# A minibinder against a Flavobacterium histone-like protein

The surface covered in this study belonged to a putative histone-like DNA-binding protein from Flavobacterium. It was mostly helical, with adjoining strand and loop segments, and mixed nonpolar side chains with polar and charged ones. A 77-residue minibinder lay across it, mainly by way of its helices 1 and 3.

Target: MIQSKIYRVKQITLLNHFIMKYKLILKKNPQDASAPEKYYATAIADGEVDFESLSEQIAYKTTLTESDCYAVLLSLERNILKQLQQGKIVRVGRLGSFNITLKSKGRLTEAEFSVNDIEKGRVRFRPGKKLNKMTQELNYRRIM

Starting binder: DDDDDDDDDRAMSQIAINTFELIERIQAGEPDVPATRAFLEASLAYVNRSKSPERDAFRRFIEAALRMLDEYERRNQ

Backbone model:
């Protein structure tokens, strides 16, 4: 009984591996309050994976220790942040790239502009081809 | 010389990204063996010259990928 339940849970997890869960949300037309509301799909997250879990998965498949995988992932995280702070575009393999854009006040003349007119940086992510292809091949399941 | 440190961090990050991708190809049974070996060996040489505090972890990481490639070649002879 316990063994059978374990197999069914694993089998269901494998089937759900490639399924994007969604629910329907009713939304009003923001441009026309008299227009009928429409249903839209909204994604539902199926949990979270962090570097500890990734390190376990990678180490399980390789001759690496979890601690070495974790150290490399942490180094990568720190270096990406450092490079972004220096204004670099950071390409993360086939997943895509990160860069920083600026939000700034406008001034009529160059002489009026000062660094204080820069309000903040914003992180921009540009998905790569592999990530875009994945989003075109999703399987969906409604949750209610 | 400050630029040298920034270039080192960028190189180490690309080595990690590329090595993870190469490990995936080895596990899928589809590595380009000569190109993968050339990259991993060049990366190991670079890492051995790095001043990064994570140098030893990167070295072991690349060495593990090389062992995986060696095992792949042995099984497919």

All structures, and every gain, loss or tie, were computational estimates rather than measurements. Each trial introduced mutations into the template, meaning the best binder so far, and was compared with it.

## Around the target's S75 and N79

Trial 1 combined R25G and F58L. In helix 1, R25 had sat near the like-charged target R94; in helix 3, F58 had rested on target V72 and S75. With both mutations in place, the binder was predicted to underperform the template. No reliable bound structure emerged. Losing the ring, or loosening a helix with glycine, may have outweighed any relief from repulsion.

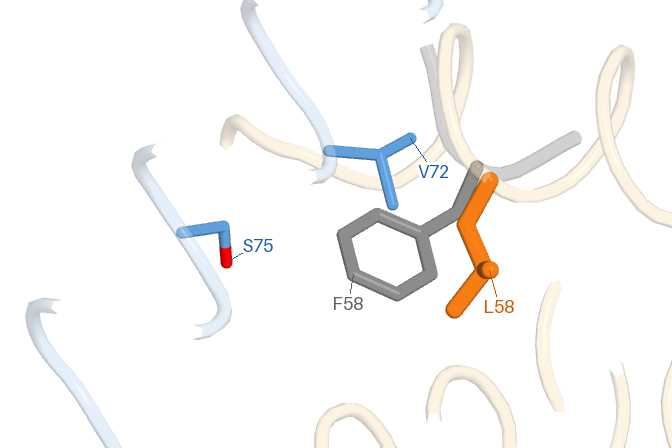
F58L beside target V72 and S75, with the old side chain gray, the new one orange and the target's residues blue. Each close-up shows one of several predicted models, with close polar atoms joined by dashes; the text goes by what most predictions agree on, which may be fewer bonds.

Trial 2 made D9S and S13I in helix 1. D9 had touched target N79 and formed a salt bridge with K82, while S13 had hydrogen-bonded to N79. The predicted effect was that binding became much stronger, and this design became the template. I13 nestled against target L76, N79 and I80, and S9 hydrogen-bonded to N79 and Q83. The pair probably buried more nonpolar surface while satisfying the neighboring amides, though neither mutation was tested alone.

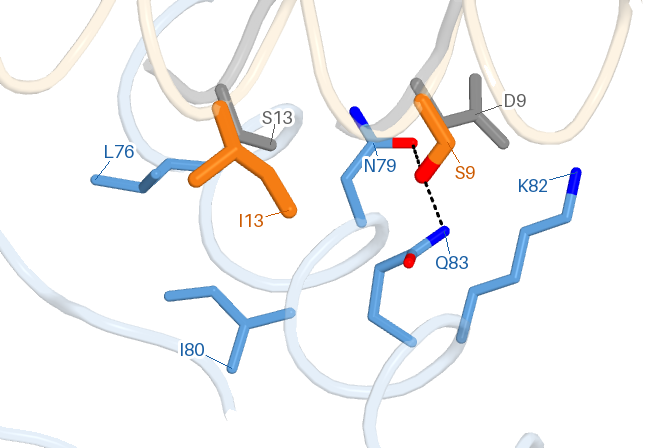
S13I and D9S with target L76, N79, I80, K82 and Q83.

## The nonpolar face around the target's V72 and L76

Trial 3 introduced M12L and A57Y. M12, in helix 1, had only grazed target S75 and N79, and A57, in helix 3, had lain against target D68. What the pair produced in the model was far weaker binding. The binder could not be placed with confidence; tyrosine may have been too bulky for the space alanine occupied.

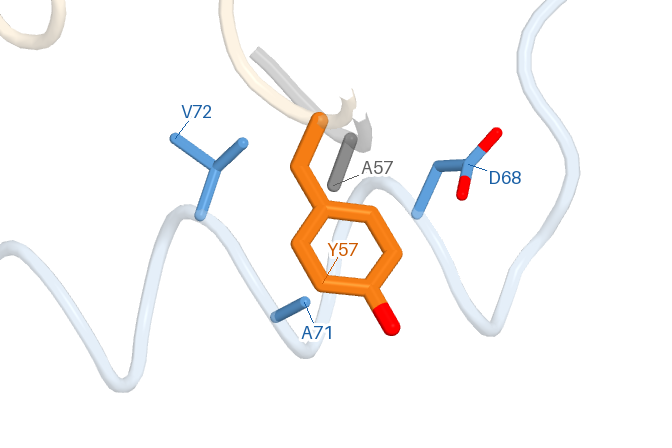
A57Y with target D68, A71 and V72.

Trial 4 paired I17Q with R25W in helix 1. I17 had contacted target L76 and V92, and R25 had remained near target R94. In summary, the prediction was a large setback. No dependable complex was obtained. Setting a polar amide against two hydrocarbon side chains was a plausible cost, although the tryptophan could also have contributed.

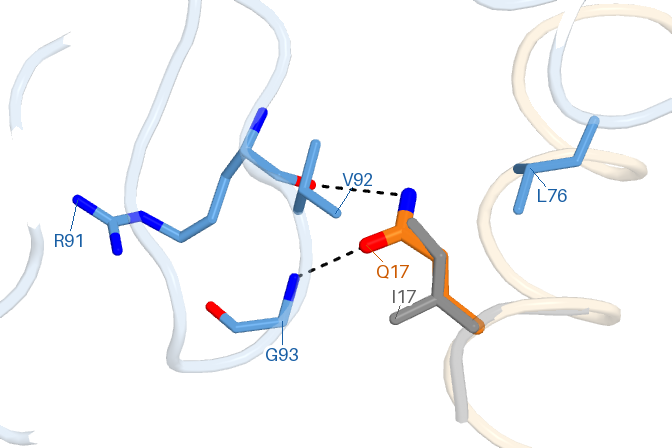
I17Q with target L76, R91, V92 and G93.

Trial 5 examined I13A and F61M. I13 had covered target L76, N79 and I80, and F61, in helix 3, had met target L64 and V72. The predicted verdict was sharply reduced binding. M61 kept both partners, but A13 scarcely reached L76 and N79, and binder S9 lost its hydrogen bond to target Q83. This suggested that position 13 needed bulk to fill its patch.

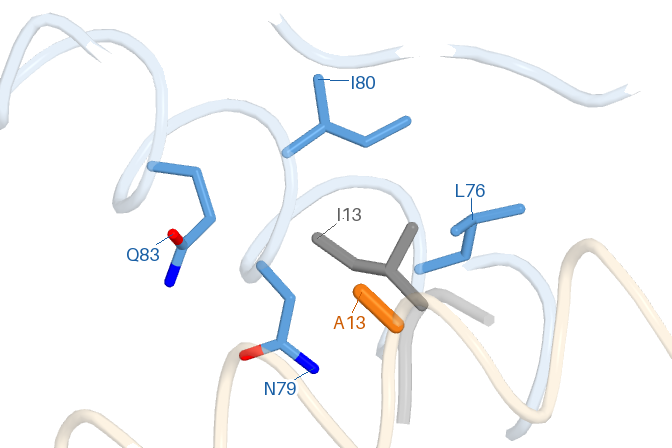
I13A with target L76, N79, I80 and Q83.

Trial 6 made I23E and E54A. I23, in helix 1, had brushed target T62, while the loop residue E54 had touched target S75 and formed a salt bridge with R78. So altered, the binder was expected to fall far short of the template. Its placement was uncertain. Alanine could offer R78 no polar partner, and the new charge at 23 may have been poorly accommodated.

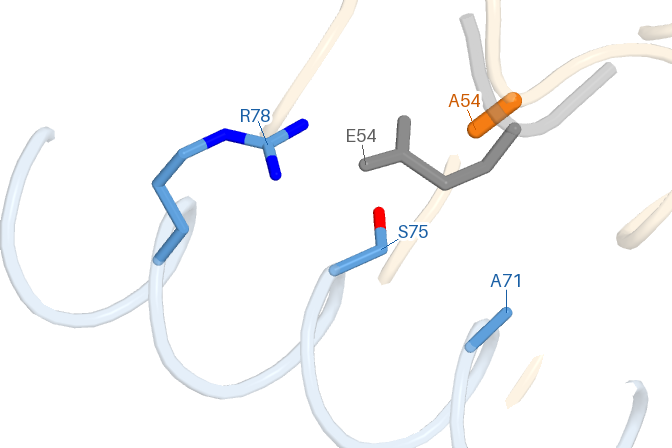
E54A, laid onto the template's pose, with target A71, S75 and R78.

Trial 7 brought F20L and Q27M into helix 1. F20 had spanned target I58, V72 and L73, and Q27 had hydrogen-bonded to the backbone of target K61. The computed effect was that binding became much weaker. No trustworthy arrangement was found. Leucine perhaps covered the nonpolar cluster less fully than a ring, and methionine lacked glutamine's hydrogen-bonding amide.

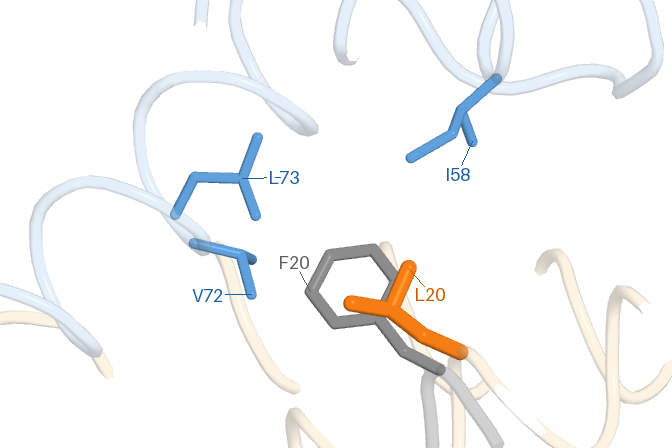
F20L with target I58, V72 and L73.

## Helix 3 and the flanking salt bridges

Trial 8 tested M12H and R60K. M12 had lightly touched target S75 and N79, while R60, in helix 3, had lain against target D68 in a salt bridge. What these mutations produced was weaker predicted binding. H12 only skimmed target N79, and K60 made marginal contact with target L64 and D68. Lysine kept the charge but apparently lacked the reach and geometry of arginine's guanidinium group.

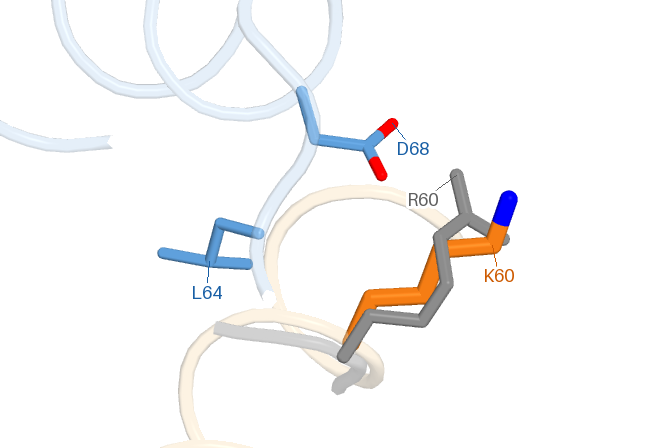
R60K with target L64 and D68.

Trial 9 joined E24Q to A64K. E24, in helix 1, had formed a salt bridge with target K130, and A64, in helix 3, had rested on target L64. The computed result amounted to a setback. Q24 had no lasting partner. K64 retained the L64 contact and hydrogen-bonded to the backbone of target T63, while binder R67 lost its bond to T63. The new bond may not have repaid the missing salt bridge.

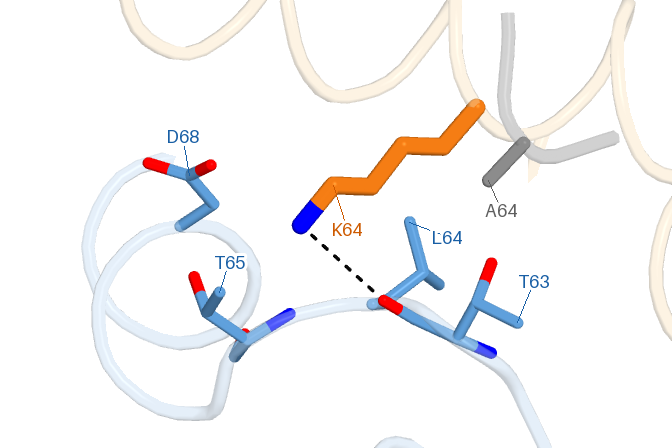
A64K with target T63, L64, T65 and D68.

Trial 10 looked at E24D and F58D, replacing the glutamate paired with target K130 and the ring lying on target V72 and S75. The prediction was greatly reduced binding. The model gave no clear binding mode. A carboxylate at 58 was probably costly to strip of water beside valine, and the shorter acid at 24 may have reached K130 less easily.

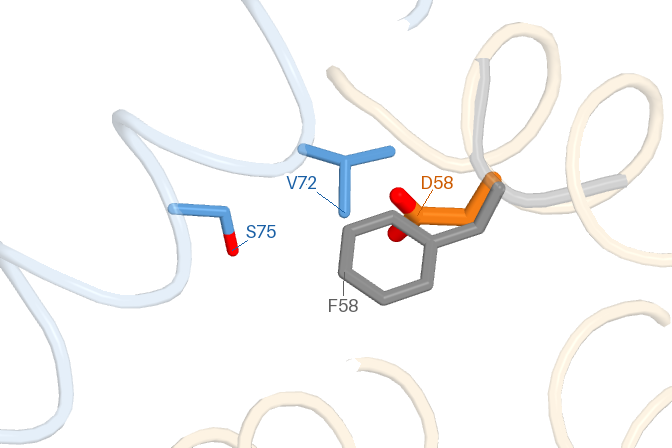
F58D, laid onto the template's pose, with target V72 and S75.

## Along the target helix from Q83 to D68

Trial 11 made I13P and R60L. I13 had sat against target L76, N79 and I80, and R60 had paired with target D68. With these in place, the binder was predicted to underperform the template by a wide margin. Its contacts could not be assigned reliably. Proline, lacking a backbone NH, probably disturbed helix 1, and leucine could not form a salt bridge.

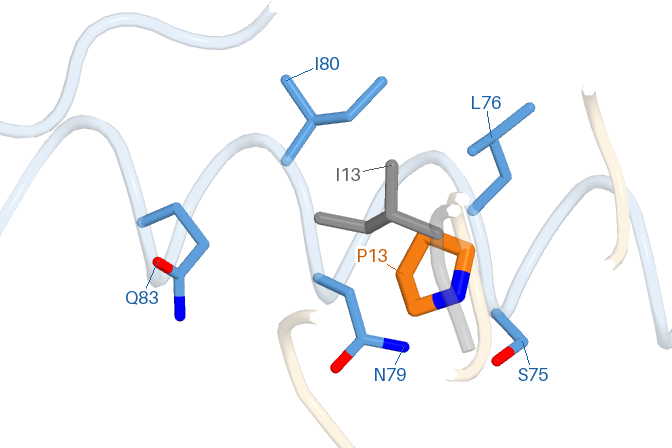
I13P, laid onto the template's pose, with target L76, N79 and I80.

Trial 12 introduced S9E and Q27E. S9 had hydrogen-bonded to target N79 and Q83, and Q27 to the backbone of target K61. The expected effect was that binding became far weaker. The complex was poorly defined. Since the aspartate first present at 9 also belonged to a poorer design, a small neutral group may have suited that site better than an acid, though Q27E could have shared the cost.

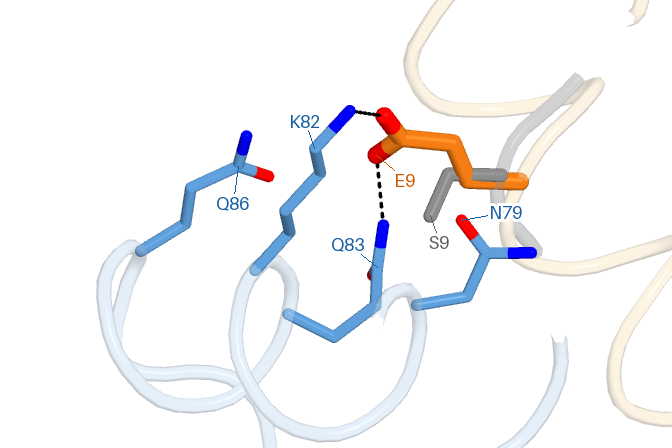
S9E with target N79, K82, Q83 and Q86.

Trial 13 combined A16V and A57Y. A16, in helix 1, had just reached target V72 and L76, and A57 had contacted target D68. What the combination produced was much weaker modelled binding. V16 pressed against V72 and L76, and Y57 against target D68 and A71. Binder E54 gained a hydrogen bond to target S75, but I17 lost touch with L76. These contacts did not readily explain the decline, though both designs carrying Y57 fared badly, hinting at crowding.

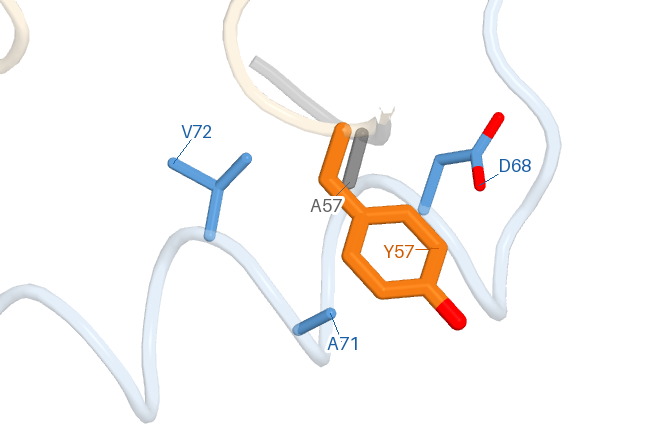
A57Y with target D68, A71 and V72.

## The rim at the target's T63, R78 and Q83

Trial 14 made I17V and A64S. I17 had touched target L76 and V92, and A64 had touched target L64. In sum, the prediction was an improvement, and both mutations entered the template. V17 kept isoleucine's partners. S64 stayed on L64 and added hydrogen bonding to target T63, including its backbone, as binder R67 lost its bond there. The small hydroxyl plausibly suited this target loop, although valine's share was not isolated.

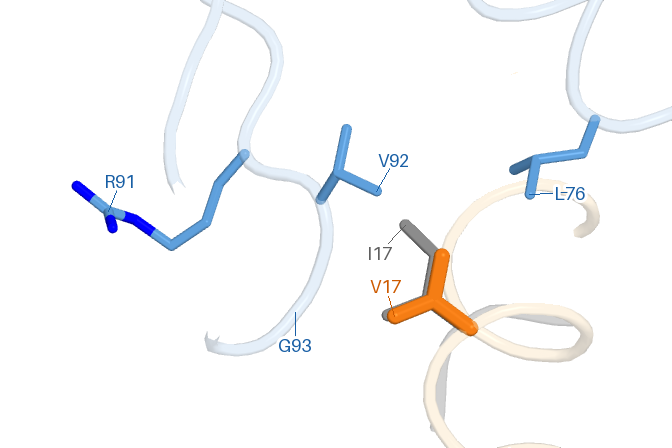
I17V with target L76, R91, V92 and G93.

Trial 15 examined E54S and F58L. E54 had contacted target S75 and paired with R78, and F58 had covered target V72 and S75. The computed verdict was severely reduced binding. S54 hydrogen-bonded to target S75, R78 and N79, and binder A57 gained contact with target A71, but L58 hardly reached V72. Lost aromatic packing seemed the likelier cause, consistent with trial 1.

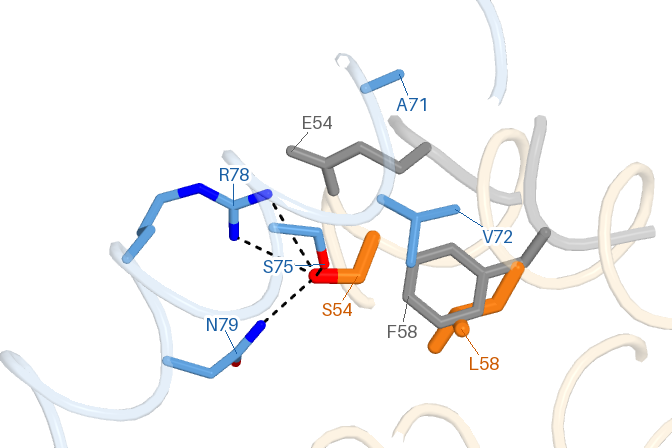
E54S and F58L with target A71, V72, S75, R78 and N79.

Trial 16 paired D6N with A65V. D6, in helix 1, had made a backbone hydrogen bond to target Q83 and a salt bridge with K88; A65, in helix 3, had lacked a steady target partner. With both in place, the binder was predicted to outbind the template, and replaced it. N6 hydrogen-bonded to Q83, V65 grazed target L64, and binder F61 gained contact with target C69. Slightly adjusted packing may have offset the loss of the K88 salt bridge and of another between binder E21 and target R94.

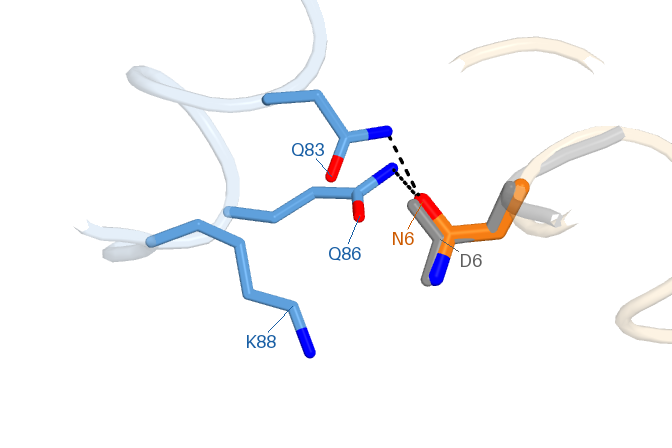
D6N with target Q83, Q86 and K88.

Trial 17 tested E54S with F58Y, again replacing the acid paired with target R78 and the ring on target V72 and S75. The predicted effect was that binding became neither appreciably stronger nor weaker, so the template stood. S54 hydrogen-bonded to S75 and R78, while Y58 kept the ring's contacts and hydrogen-bonded to S75. Elsewhere, binder D5 paired with target K82, I23 met target L64, and R10 approached the like-charged target K88. Although the templates differed, the contrast with trial 15 suggested that the ring mattered more than the charge at 54.

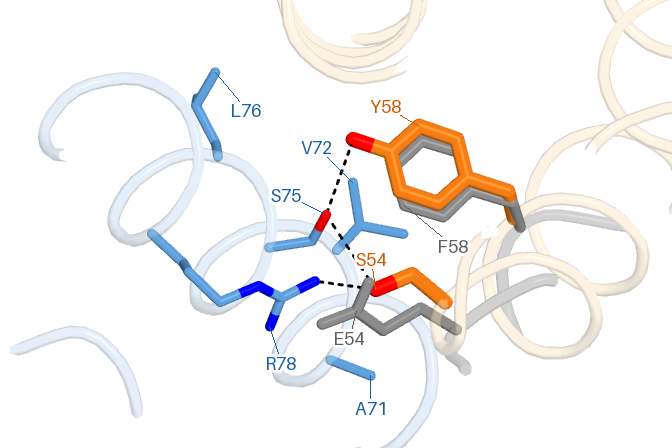
F58Y and E54S with target A71, V72, S75, L76 and R78.

Trial 18 made E24K and E54K, at glutamates that had formed salt bridges with target K130 and R78, respectively. What the two reversals produced was far weaker predicted binding. No convincing bound structure resulted, plausibly because two attractions had become repulsions.

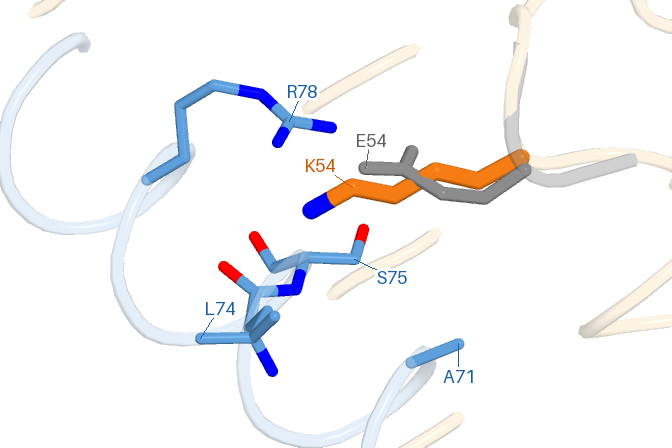
E54K, laid onto the template's pose, with target A71, L74, S75 and R78.

## The whole interface

The best design came from trial 16 and carried D6N, D9S, S13I, I17V, A64S and A65V. It was predicted to bind far better than the starting binder, with a confidently modelled interface.

Final binder: DDDDDNDDSRAMIQIAVNTFELIERIQAGEPDVPATRAFLEASLAYVNRSKSPERDAFRRFIESVLRMLDEYERRNQ

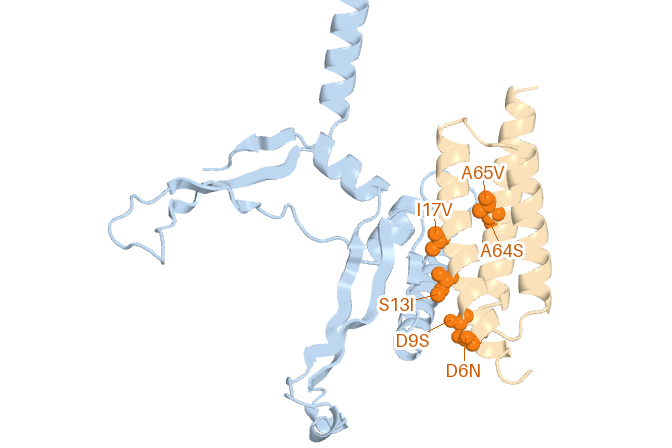
The final complex, with the target pale blue, the binder pale orange and side chains that differ from the start as orange spheres.

Because mutations came in pairs, the preferences of single positions remained inferences. The predictions favored a nonpolar center on the binder: isoleucine at 13 against target L76 and I80, valine or isoleucine at 17 against target L76 and V92, and aromatic rings at 20, 58 and 61 around target V72.

At the rim, they favored neutral hydrogen-bonding groups, with asparagine at 6 facing target Q83, serine at 9 facing N79 and Q83, and serine at 64 facing T63. They also favored complementary charges, with glutamate at 24 for target K130 and arginine at 60 for target D68. Position 54 appeared to need a polar partner for target R78, either glutamate or, alongside Y58, serine.

The predictions went against designs that shrank position 13, traded the rings for nonaromatic side chains, made 17 polar, crowded 57, put glycine or proline in helix 1, or faced the target's basic residues with lysine.